# Nanobody substitutions at the GldH interface

Target, the gliding motility lipoprotein GldH from Flavobacteriaceae (possibly one domain of it): MNNSVWKLEEPVVFEVDIDDINSQQNLFLNVRTDSDYPYRNLYIISKMILPNGAVLKDTLEYEMADAFGNWLGDGLTDVKDNKLYYLEKYKFPRKGTYTFEFYQAMRKRGEIDGIQELKGVTDVGLRIEKIQD

Starting nanobody (VHH): QVQLQESGGGLVQAGGSLRLSCAGSGRSLSTYDIAWFRQAPGKEREFVSSIYVGAGKTVYRDSVKGRFTIARDNAANAVYLQMNSLKPEDTAVYYCAADYIFEDTVYWGQGTQVTVSS

The site on GldH combined strand residues, including Val13, Ile45, Lys47, Ile49, Lys57, Thr99, Glu101 and Tyr103, with loop residues such as Leu8, Glu9 and Ala105. Numbering runs sequentially along each chain and follows no antibody scheme. All structures and outcomes here were predicted by computation, and none was measured in the laboratory.

## CDR3 and CDR1 at the target's lysines

The first mutant changed the nanobody's aspartate 99 to glutamate, in CDR3, and predicted binding became stronger. The starting design could not be placed reliably on GldH, whereas Glu99 formed a salt bridge with target Lys57. Glutamate carries the same charge one methylene further out, which probably brought the lysine within reach. This mutant became the running best.

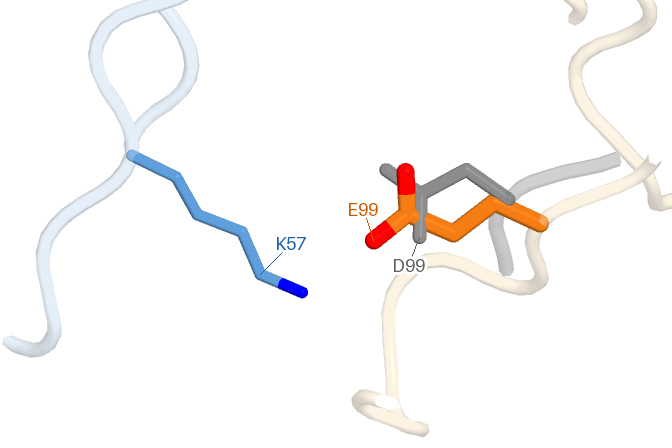
Aspartate 99 to glutamate beside target Lys57, with the old side chain in gray, the new one in orange and target residues in blue. These views use one predicted model apiece and draw its polar contacts as dashes; only those that persist from model to model count as bonds in the text.

Changing aspartate 33 to glycine, in CDR1, made predicted binding much weaker. Asp33 had formed a salt bridge with target Lys47. Glycine has no side chain to offer that partner, and the mutant had no dependable pose.

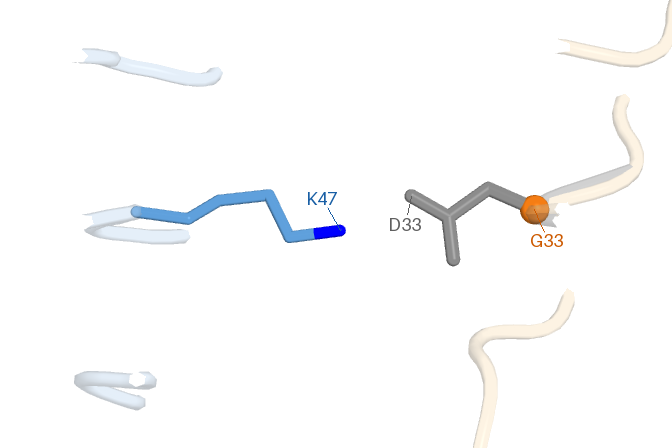
Aspartate 33 to glycine, laid onto the earlier design's pose, with target Lys47.

## The middle of CDR3

With isoleucine 101 to glutamate, predicted binding fell sharply. The nanobody's Ile101 had rested against target Ile45, Lys47, Lys57 and Tyr103, while its backbone hydrogen-bonded to that same Lys57. No clear pose remained. Two nearby lysines might seem to invite an acid, but their long stems are nonpolar, and with Ile45 and Tyr103 they probably made a poor place to bury a charge.

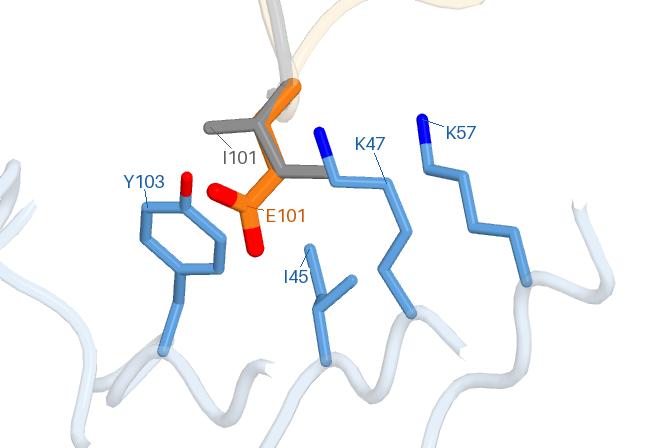
Isoleucine 101 to glutamate, superimposed on the earlier pose, with target Ile45, Lys47, Lys57 and Tyr103.

Phenylalanine 102 to lysine also gave far weaker predicted binding. The ring had lain against a largely hydrophobic patch formed by target Leu8, Ile45, Tyr103 and Ala105. A flexible, charged chain was probably a poor cover for that surface, and the mutant's placement was uncertain.

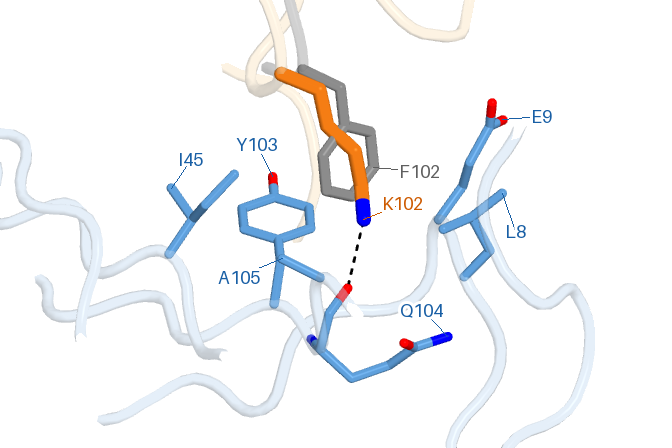
Phenylalanine 102 to lysine near target Leu8, Ile45, Tyr103 and Ala105.

Predicted binding was much weaker for tyrosine 100 to leucine. Tyr100 had both packed against target Glu9 and hydrogen-bonded to it, and the mutant lacked a trustworthy pose. Leucine has neither a flat ring nor a hydroxyl, so this substitution could not show which mattered more.

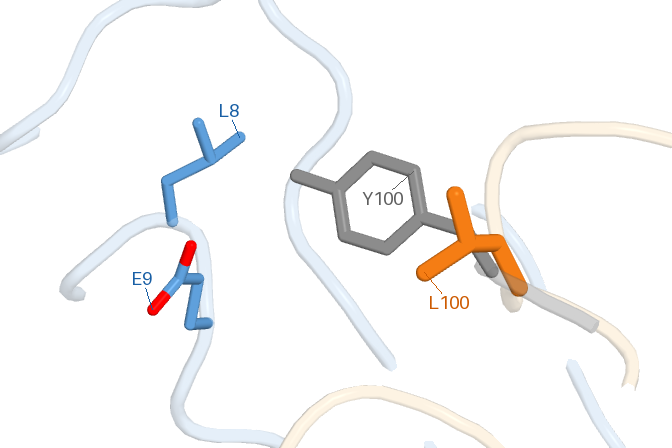
Tyrosine 100 to leucine next to target Leu8 and Glu9.

Substituting phenylalanine 102 to isoleucine brought a large drop in predicted binding. The side chain stayed hydrophobic, yet the model no longer settled on a pose. Target Leu8, Ile45, Tyr103 and Ala105 seemed to need the reach or flat face of the ring, which a shorter, branched group could not supply.

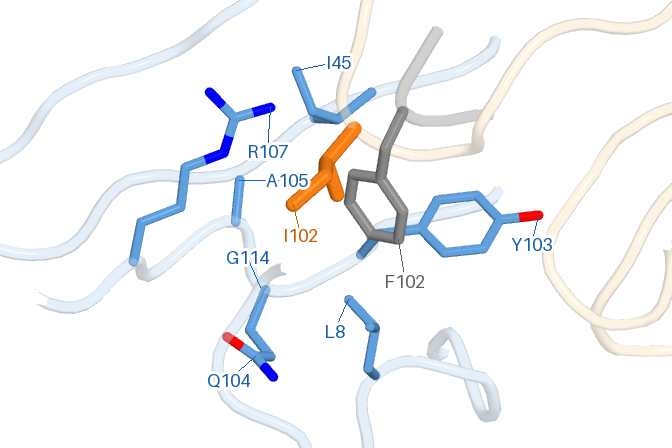
Phenylalanine 102 to isoleucine among target Leu8, Ile45, Tyr103 and Ala105.

Isoleucine 101 to aspartate left predicted binding far weaker, with no reliable placement. Aspartate put a charge even closer to the backbone than glutamate had, where isoleucine had fitted against target Ile45, Tyr103 and the two lysines. The results for both acids suggested that nonpolar packing counted for more here than charge pairing.

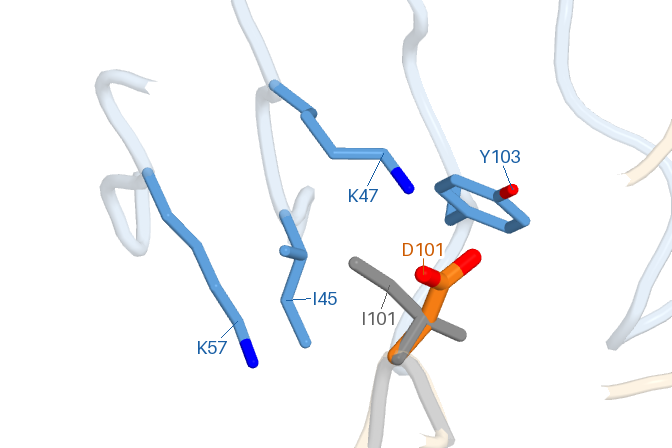
Aspartate in place of isoleucine 101, laid onto the earlier pose, with target Ile45, Lys47, Lys57 and Tyr103.

For phenylalanine 102 to glutamine, predicted binding was again greatly weakened and the pose was unresolved. A neutral amide apparently could not replace the ring on the patch around target Leu8 and Ile45. Charged, aliphatic and polar replacements had all fared poorly, which pointed to the size and shape of the aromatic group.

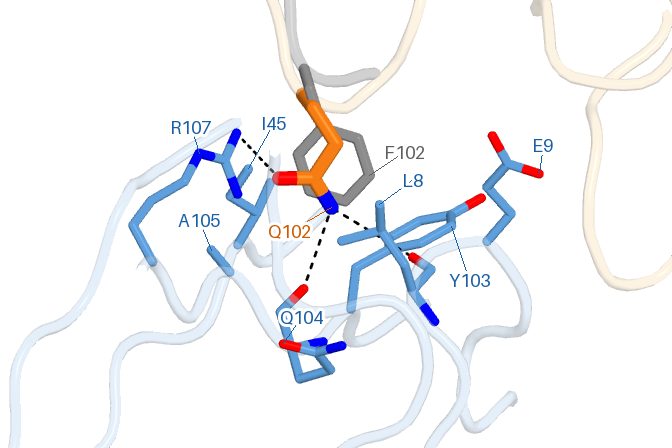
Phenylalanine 102 to glutamine, with target residues including Leu8, Ile45, Tyr103 and Ala105.

## The acidic partners of target Lys47 and Lys57

The mutant carrying aspartate 33 to glutamine had much weaker predicted binding. Glutamine can form hydrogen bonds, but it cannot reproduce the salt bridge from Asp33 to target Lys47, and no convincing pose emerged. Together with the glycine mutant, this suggested that the negative charge mattered, although glutamine's extra length may also have fitted badly.

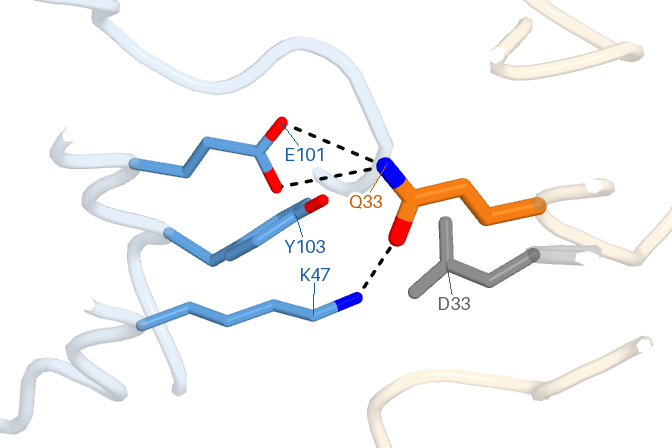
Aspartate 33 to glutamine facing target Lys47, Glu101 and Tyr103.

Predicted binding dropped steeply with glutamate 99 to tyrosine. A bulky neutral ring replaced the carboxylate that had paired with target Lys57, and the pose became uncertain. Of the three residues seen here, only glutamate combined negative charge with a long reach, and the position seemed to need both.

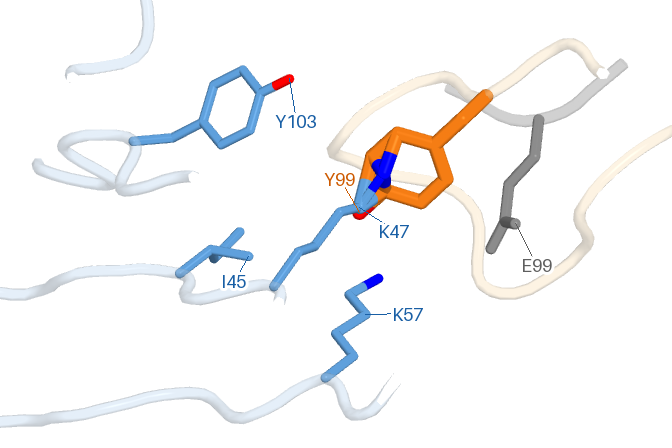
Glutamate 99 to tyrosine, shown with target Ile45, Lys47, Lys57 and Tyr103.

## CDR2 along the target's strands

Changing the nanobody's own lysine 57 to tyrosine, in CDR2, greatly weakened predicted binding. This lysine had leaned on target Ile49 and hydrogen-bonded to target Thr99 and the backbone of target Thr97. The mutant could not be positioned with confidence. A rigid ring probably could not follow the path of a slender chain with a nonpolar stem and a polar tip.

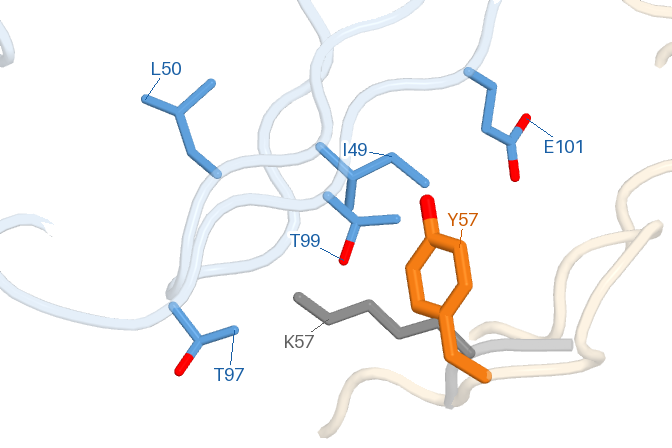
The nanobody's lysine 57 to tyrosine, laid onto the earlier pose, with target Ile49, Thr97 and Thr99.

## Position 104 in CDR3

Aspartate 104 to alanine gave weaker predicted binding. Asp104 had only grazed target Lys57, so direct contacts did little to explain why the mutant had no reliable pose. The acid may have attracted the lysine from a distance or helped to shape CDR3.

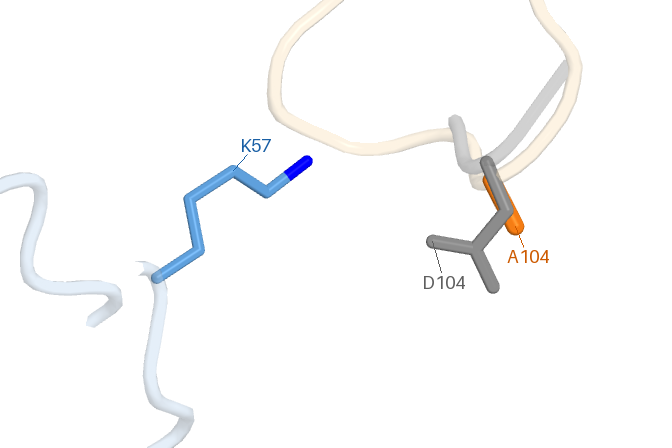
Aspartate 104 to alanine near target Lys57.

With aspartate 104 to glycine, predicted binding was far weaker, and the pose was again unclear. Glycine removed the same charge near target Lys57 and also allows more backbone freedom. A looser CDR3 could account for the loss being larger than with alanine.

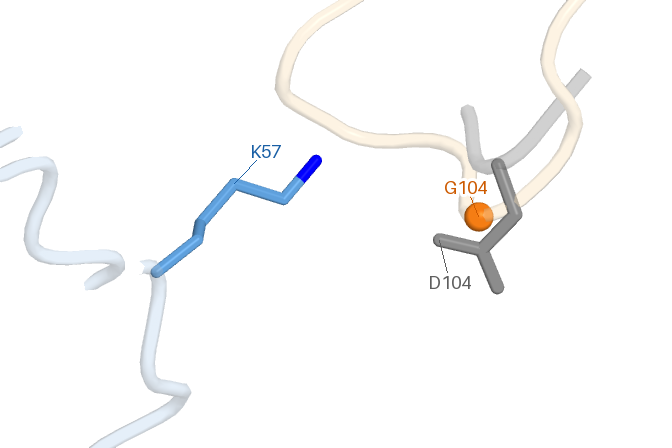
Aspartate 104 to glycine, with target Lys57.

## CDR2 positions 58 and 55

Threonine 58 to isoleucine made predicted binding stronger. Neither residue kept a consistent contact with GldH, so the contacts did not explain the gain. Isoleucine keeps threonine's branched shape without the hydroxyl, and it may have steadied CDR2 from within the nanobody. The mutant, which retained Glu99, became the running best.

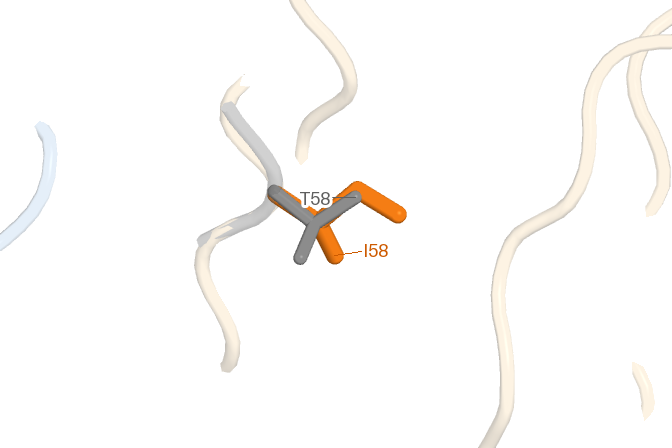
Threonine 58 to isoleucine, with no target residue close enough to be drawn.

Predicted binding became much stronger with alanine 55 to serine. Ala55 had packed against target Val13 and Glu101 and made a backbone hydrogen bond to the glutamate. Serine kept all of this and added a side-chain hydrogen bond to target Glu101. A small hydroxyl donor suits a carboxylate at close quarters, and this was a likely source of the gain.

Other contacts shifted too. The nanobody's framework Phe47 came to rest on target Gly53, and its Tyr52 gained packing on target Lys47 while losing a hydrogen bond to the Gly53 backbone. The nanobody's Lys57 lost its hydrogen bond to target Thr99, and its Asp33 ended up near the like-charged target Glu101. The outcome may have reflected this whole adjustment, and the mutant was carried forward as the running best.

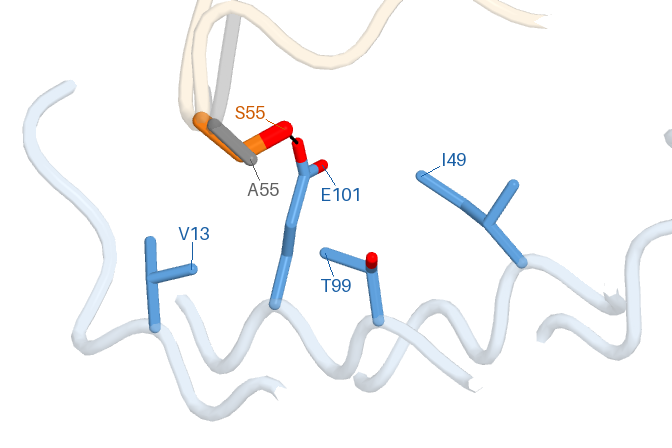
Alanine 55 to serine, with target Val13, Ile49, Thr99 and Glu101.

## CDR1 beside target Glu9

Threonine 31 to serine left predicted binding essentially unchanged. Thr31 had packed against target Glu9, whereas Ser31 hydrogen-bonded to it. One modest contact seemed to have been traded for another, and the running best kept its threonine.

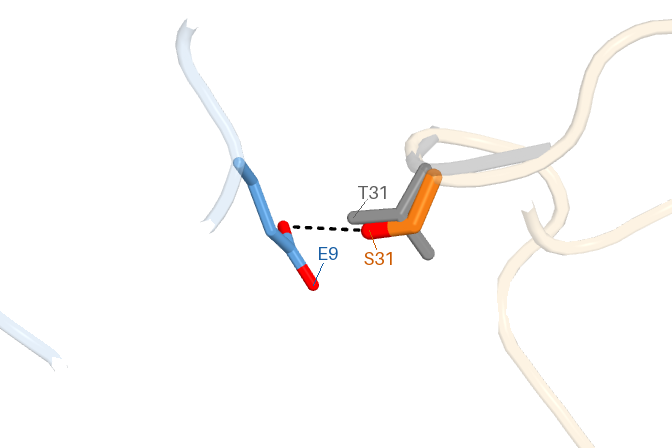
Threonine 31 to serine beside target Glu9.

## The complex and what GldH favored

The best design overall carried aspartate 99 to glutamate, threonine 58 to isoleucine and alanine 55 to serine. Its predicted binding was far stronger than that of the starting nanobody, and its interface was modelled with confidence.

Final sequence: QVQLQESGGGLVQAGGSLRLSCAGSGRSLSTYDIAWFRQAPGKEREFVSSIYVGSGKIVYRDSVKGRFTIARDNAANAVYLQMNSLKPEDTAVYYCAAEYIFEDTVYWGQGTQVTVSS

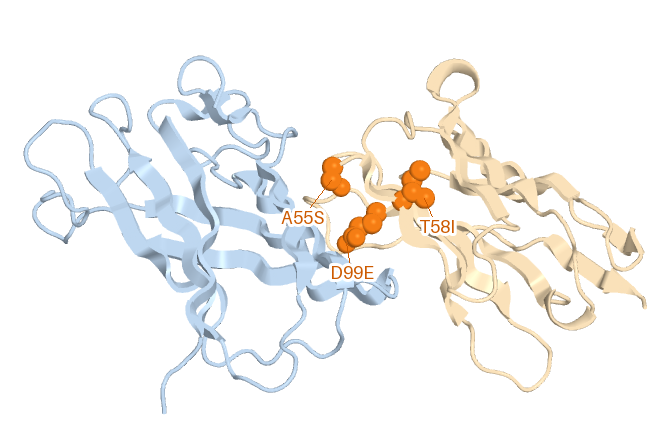
The whole final complex, with the target in pale blue, the nanobody in pale orange and the side chains that differ from the start as orange spheres.

The predictions favored a nonpolar CDR3 center flanked by acids. On the nanobody, position 101 suited a hydrophobic side chain against target Ile45, Tyr103 and the lysine stems. Position 102 suited an aromatic ring over target Leu8, Ile45, Tyr103 and Ala105, and position 100 a tyrosine against target Glu9. The nanobody's Asp33 paired with target Lys47, and in the final complex its Glu99 bridged both target Lys47 and Lys57.

In CDR2, the models preferred a small hydrogen-bond donor at position 55 for target Glu101, lysine at 57 along target Ile49 and Thr99, and isoleucine at 58, for reasons that remained unclear. CDR1 position 31 accepted either threonine or serine. The predictions argued against putting an acid at nanobody position 101, giving up the rings at 100 or 102, placing tyrosine at 57, shortening Glu99 to aspartate, or removing the charge at 33, 99 or 104, even though the last of these had little direct contact with GldH.